A binder for this site must satisfy the backbone hydrogen bonds of an exposed β-strand while covering the hydrophobic side chains beside it and accommodating a rim of lysines and glutamates. The target is a fluoroacetyl-CoA-specific thioesterase-like domain-containing protein from Proteiniclasticum.

Target sequence: MTEKLIGLEKEFRRSVEEKDTAEMLGSGDLPVYGTPGLIAFMEYGAKECLAPYLSSEETTVGISMEMKHVRASLVGADVLLKVKITEASGKKVKFHLLAFEKEHLLGEAHHERVLVNRQKFMDKLHNS

The starting design is a 66-residue minibinder that lays its third strand along the target's strand and rests a helix on the neighbouring surface.

Starting sequence: EEEERTFRNGNVRATFYAKRDPDGNLSVTIYARAENDDDDDDDDDLLFAMAQLFELAKKFLKKFFS

The two are predicted to dock like this:
Amino acid sequence: MTEKLIGLEKEFRRSVEEKDTAEMLGSGDLPVYGTPGLIAFMEYGAKECLAPYLSSEETTVGISMEMKHVRASLVGADVLLKVKITEASGKKVKFHLLAFEKEHLLGEAHHERVLVNRQKFMDKLHNS
Amino acid sequence: EEEERTFRNGNVRATFYAKRDPDGNLSVTIYARAENDDDDDDDDDLLFAMAQLFELAKKFLKKFFS
Repeated sequence: MTEKLIGLEKEFRRSVEEKDTAEMLGSGDLPVYGTPGLIAFMEYGAKECLAPYLSSEETTVGISMEMKHVRASLVGADVLLKVKITEASGKKVKFHLLAFEKEHLLGEAHHERVLVNRQKFMDKLHNS
Repeated sequence: EEEERTFRNGNVRATFYAKRDPDGNLSVTIYARAENDDDDDDDDDLLFAMAQLFELAKKFLKKFFS
């Protein structure tokens, strides 16, 4: 992974849908944005941030997530995810992630992904 | 209010840790690492095992609720 990617920033926007709520995901009883849903959006943003710089045979998979979820959001809330690459060397990339609803912080994360060959990863999974 | 779990597969370990602080904020940490920290970051078998354990550990998110 090239060090030239360090400092790259991208933004992603998504509205909270009913399927993303804690009650629908099974992580809680309330119809609010579930923490697993926010983590999934954070991983999506990190994956997509890096995707344009990979060959068609490559992708990334997550190996760590350290996050805080500090504000509840209702269905229909517009979530802005800010993604920044903070480290990149070998097959590992580290990200800093911030999620907002308007000016209000929803969550912050440090996340790590690793570069893999798509077919090789799937072959190992099928043979495991 | 906190929960911690460790998962192992061969030379790889994953940890799930979740905590709700007194203010109601949720902290979640999920990570996978090789048991021998100096070993090959580029080892495809090791990276595969870490990714698998990370996905397994994520399944515990729903127990620690919204």

All structures are modelled, and their binding effects are predicted rather than measured. Each step mutates the template, meaning the best design so far.

## Step 1: I30→L and F48→L

The binder's strand residue I30 pairs with the backbone of target M65, while F48, on the helix, lies against target F121, K124 and L125. For I30→L with F48→L, the model expects binding to fall, so the template stands.

Both leucines keep those partners, but binder D41 and L47 stop packing against target K92 and K91, respectively. A smaller side chain at 48 may seat the helix differently, though either mutation could be responsible.

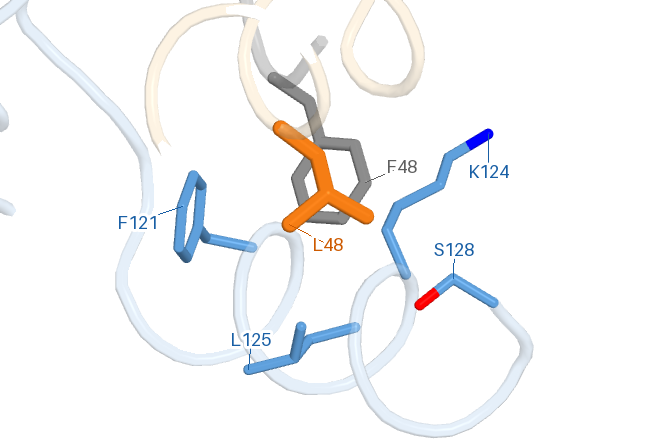
F48→L, with the old side chain gray, the new one orange, and target F121, K124, L125 and S128 blue. Here and below, any dashes link polar atoms that lie close in one sampled model; the text follows the consensus of the predictions, so the two can differ.

## Step 2: V28→A and F65→W

On the binder's strand, V28 meets target M67 through both backbone and side chain. Near the helix's end, F65 rests on target S27 and G28. In a word, the prediction for V28→A with F65→W is worse, and neither is kept.

A28 retains only the hydrogen bond, and W65 moves to target T35. Binder K62 replaces L61 against target P36. Lost packing at 28 and extra bulk at 65 are both plausible costs.

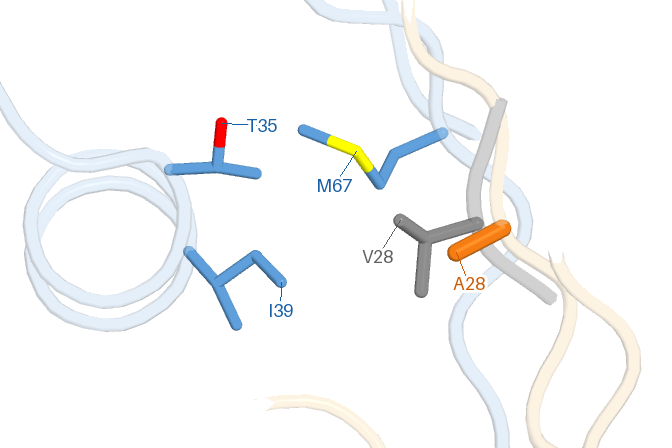
V28→A beside target T35, I39 and M67.

## Step 3: L61→K and F65→V

Binder L61 covers target P36 and I39, one helical turn from F65 and its contacts with the target's S27–G28 loop. Between the template and the L61→K, F65→V variant, the better predicted binder is the template, by far.

The variant cannot be placed reliably, so its contacts are unknown. Putting a charge on a hydrophobic patch while shrinking a neighbour may unseat this end of the helix.

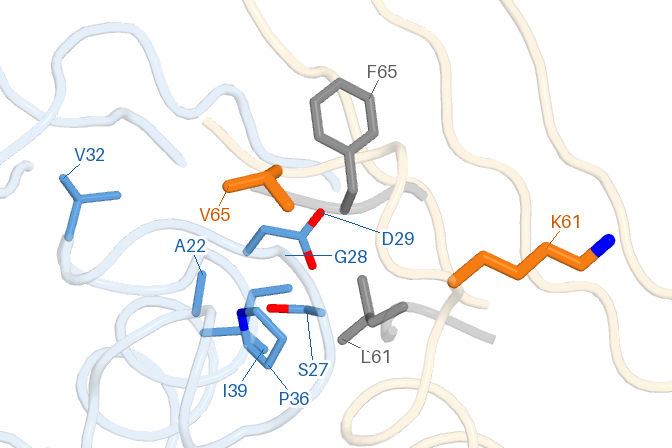
L61→K and F65→V near target S27, G28, P36 and I39.

## Step 4: M50→S

M50, on the binder's helix, only grazes target I63. With M50→S, binding is expected to fall, and methionine stays.

Serine does pack against target I63, so the contacts do not explain the loss. Its lower helix propensity may contribute.

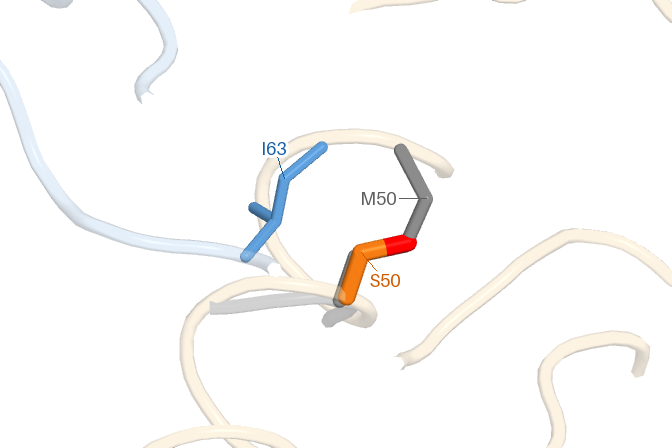
M50→S next to target I63.

## Step 5: F54→N and K62→T

From the binder's helix, F54 spreads across target E43 and the strand from G62 to M65, while K62 brushes target L25, G26 and S27. The short verdict on F54→N with K62→T is much worse predicted binding, and both are dropped.

No dependable bound structure emerges. Replacing a broadly packed ring with a small amide is the likelier cause, but this pair does not isolate it.

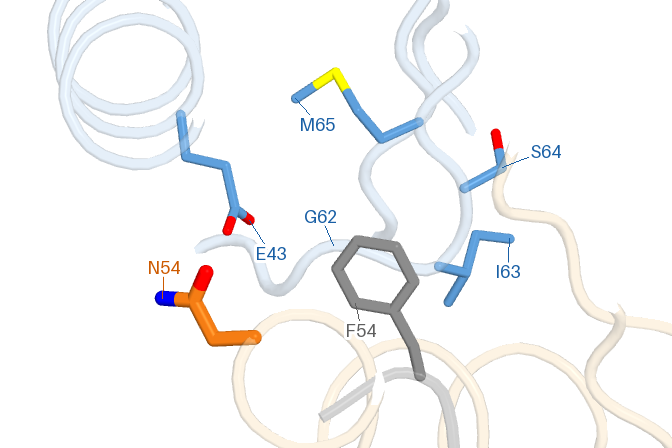
F54→N, overlaid on the template's pose, with target E43 and G62 through M65.

## Step 6: V28→L and F54→L

Binder V28 sits against target M67, and F54 spans target E43 and G62 through M65. Compared with the V28→L, F54→L variant, the template is predicted to bind far better and is retained.

L28 keeps valine's contacts, whereas L54 no longer reaches target E43 or M65. This suggests that hydrophobicity without the ring's reach is insufficient, although L28 may share the blame.

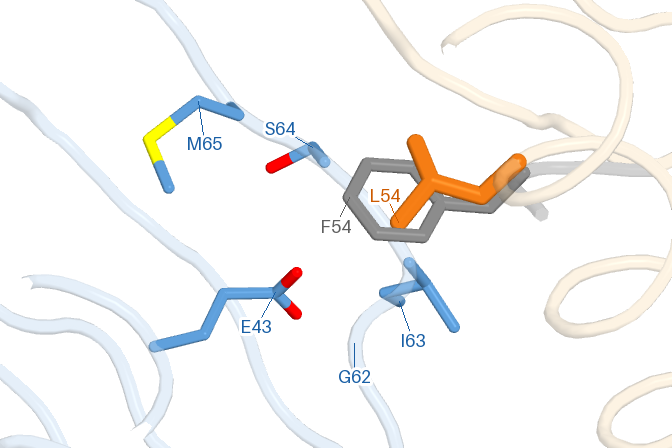
F54→L against target E43 and G62 through M65.

## Step 7: D41→N

In a binder loop, D41 leans on target K92 and forms a salt bridge with it. For D41→N, the model expects binding to hold, and the template is unchanged.

The neutral amide makes only glancing contact with that lysine. The salt bridge probably adds little, as is common where water competes for both charges.

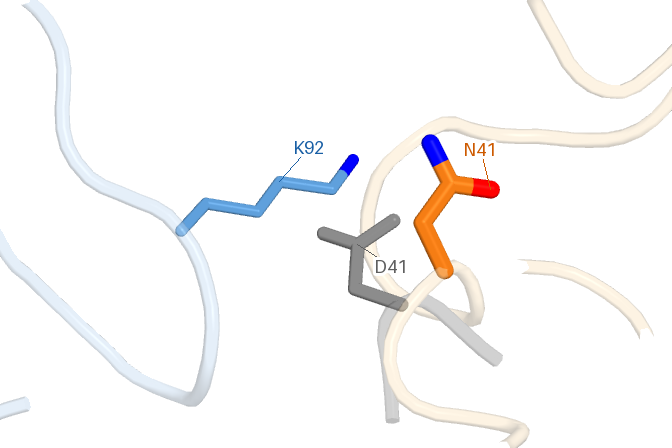
D41→N beside target K92.

## Step 8: R33→Q

R33, on the binder's strand, forms a salt bridge with target E112. In a word, the predicted effect of R33→Q is neutral, so arginine remains.

Glutamine finds no lasting partner on the target, suggesting that this charge pair is also dispensable.

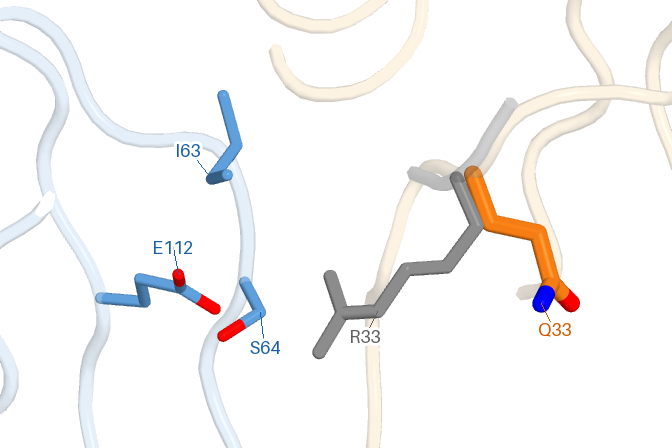
R33→Q with target I63, S64 and E112.

## Step 9: A32→K

The binder's strand residue A32 pairs with the backbone of target I63. Of the template and the A32→K variant, the model favors the template as the stronger binder.

K32 loses the hydrogen bond and hardly meets target I63. A long, charged side chain may not fit without pulling the strands apart here.

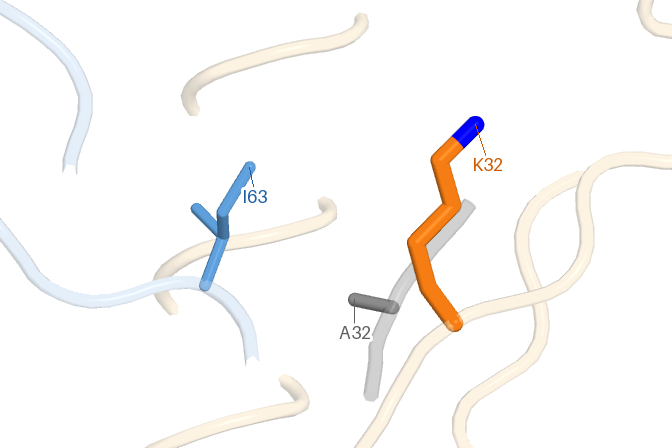
A32→K next to target I63.

## Step 10: V28→W

Binder V28 both packs against and hydrogen-bonds to target M67. With V28→W, predicted binding falls, and valine stays.

Tryptophan keeps those contacts and adds target I39 and M65, while binder S27 and F54 gain target K68 and H111, respectively. However, binder Y31 leaves target S64, and L61 leaves target P36. The large ring may gain its contacts by displacing its neighbours.

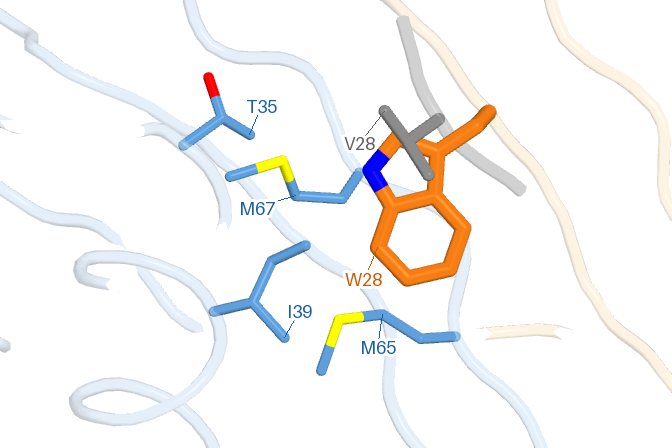
V28→W among target T35, I39, M65 and M67.

## Step 11: F54→K

This mutation replaces the binder's helix ring that covers target E43 and G62 through M65. Put briefly, the forecast for F54→K is far worse, and it is discarded.

The model finds no convincing placement. Lysine could in principle pair with target E43, but it apparently cannot substitute for a broad, nonpolar face. That reading also fits the asparagine and leucine variants.

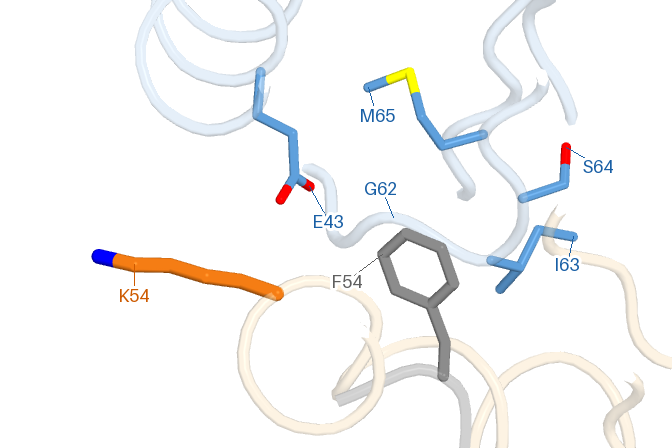
F54→K, overlaid on the template's pose, with target E43 and G62 through M65.

## Step 12: Y31→S

On the binder's strand, Y31 lies against target S64. Between the template and the Y31→S variant, the better predicted binder is the variant, which becomes the template.

Serine only skims target I63 and S64, so no new contact accounts for the gain. Removing the ring may let the strands settle together more easily.

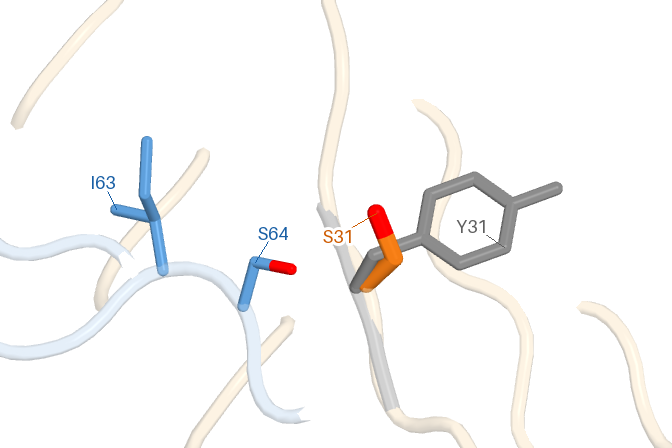
Y31→S beside target I63 and S64.

## Step 13: L26→V and T29→L

Along the same binder strand, L26 touches target T35 and pairs with the backbone of target H69, while T29 scarcely reaches target M65 and E66. For L26→V with T29→L, the model expects binding to rise, and both join the template.

V26 gives up target T35 but keeps the hydrogen bond. L29 packs against target E66, and binder Q52 gains target L125. Valine's preference for strands could help, as could leucine's contact with the glutamate's methylene groups; the two cannot be separated here.

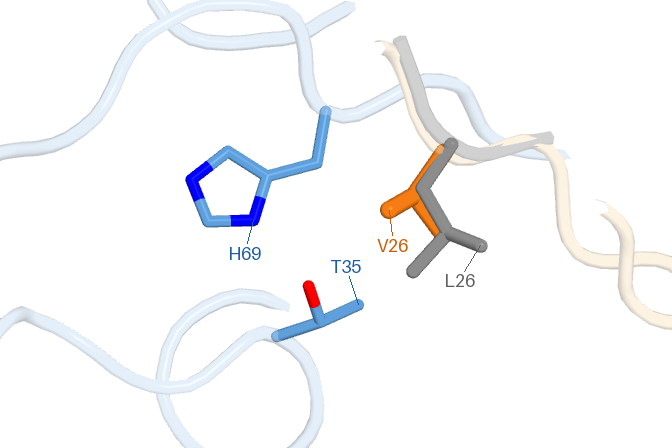
L26→V near target T35 and H69.

## Step 14: F65→L

In the current template, the helix residue F65 contacts target S27 and T35 and shares a backbone hydrogen bond with target G28. In a word, the prediction for F65→L is better, and it is carried forward.

Leucine loses that bond but adds target P36, and binder I30 gains a hydrogen bond from its backbone to target S64. Binder L61 releases target P36 and I39, and Q52 releases target L125. Leucine may simply fit this corner better. Tryptophan could be too large and valine too short, though each came with another mutation.

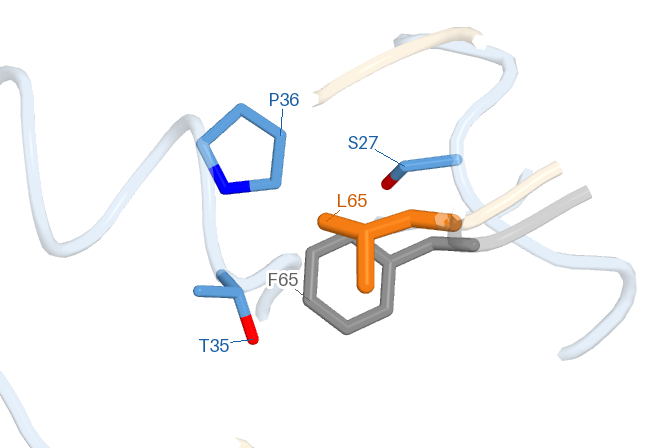
F65→L among target S27, T35 and P36.

## Step 15: N25→E

Early in the binder's pairing strand, N25 rests on target V70. Of the template and the N25→E variant, neither is predicted to bind better, so asparagine stays.

Glutamate keeps the same contact, probably with its charge left in water.

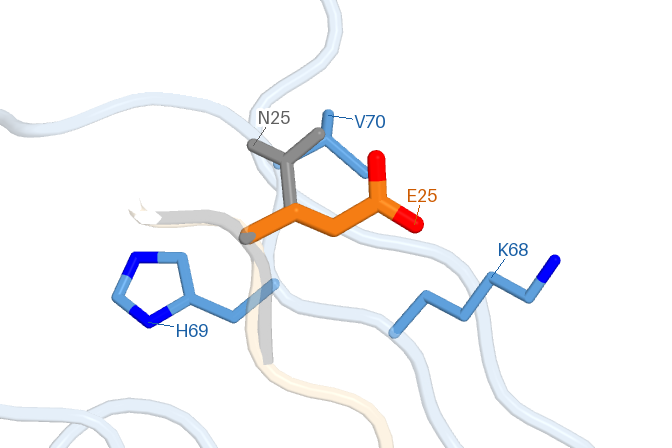
N25→E with target K68, H69 and V70.

## Step 16: V26→Y

The binder's strand residue V26 pairs with the backbone of target H69. For V26→Y, binding is expected to fall, and the template keeps valine.

Tyrosine preserves that bond but adds no packing of its own. Binder L61 regains target P36 and I39, and the D44 backbone bonds to target K124, while I30 loses its bond to target S64. The ring may disturb the strand pairing, consistent with the earlier gain when valine replaced leucine alongside T29→L.

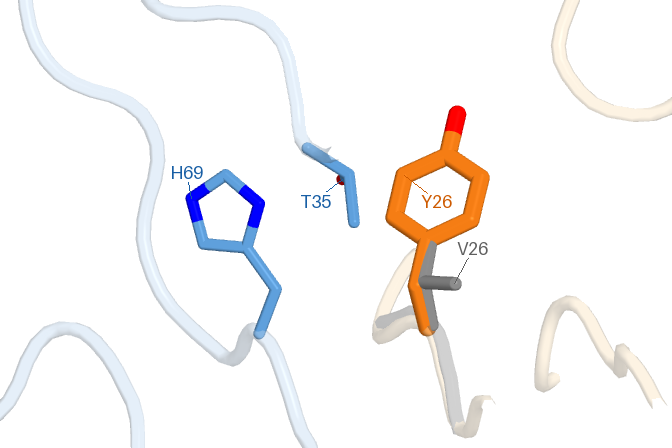
V26→Y near target T35 and H69.

## The resulting design

The best design is the template from step 14, carrying L26→V, T29→L, Y31→S and F65→L. It is predicted to bind far better than the start, and its interface is modelled with confidence.

Final sequence: EEEERTFRNGNVRATFYAKRDPDGNVSVLISARAENDDDDDDDDDLLFAMAQLFELAKKFLKKFLS

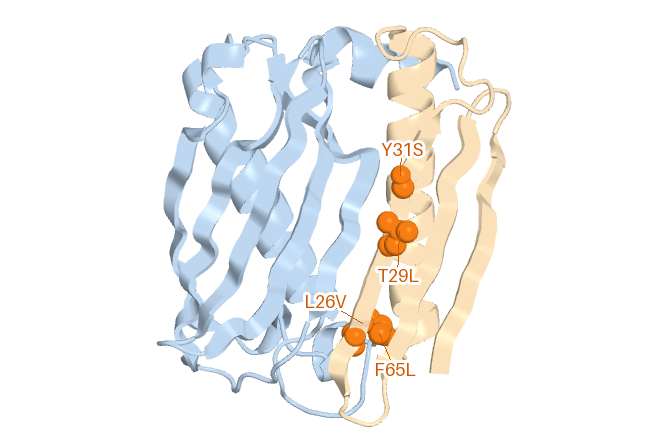
The final complex, with the target pale blue, the binder pale orange, and side chains that differ from the start as orange spheres.

## What the target asks of a binder

The predictions favor a strand whose positions 26, 28, 30 and 32 pair with the backbones of target H69, M67, M65 and I63. Compact side chains suit much of it: valine at 26 and 28, serine at 31 and alanine at 32. Position 29 has room for leucine against target E66.

On the binder's helix, they favor phenylalanine at 54 over target G62 through M65, methionine at 50, and leucine at 65 against target S27, T35 and P36. F48, covering target F121 and L125, and the nonpolar L61 also seem worth keeping, though the evidence comes from paired mutations. Charge at binder positions 25, 33 and 41 appears to matter little when each is changed alone.

The predictions argue against large aromatics at binder positions 26, 28 and 31, lysine at 32, serine at 50 and, above all, giving up the ring at 54.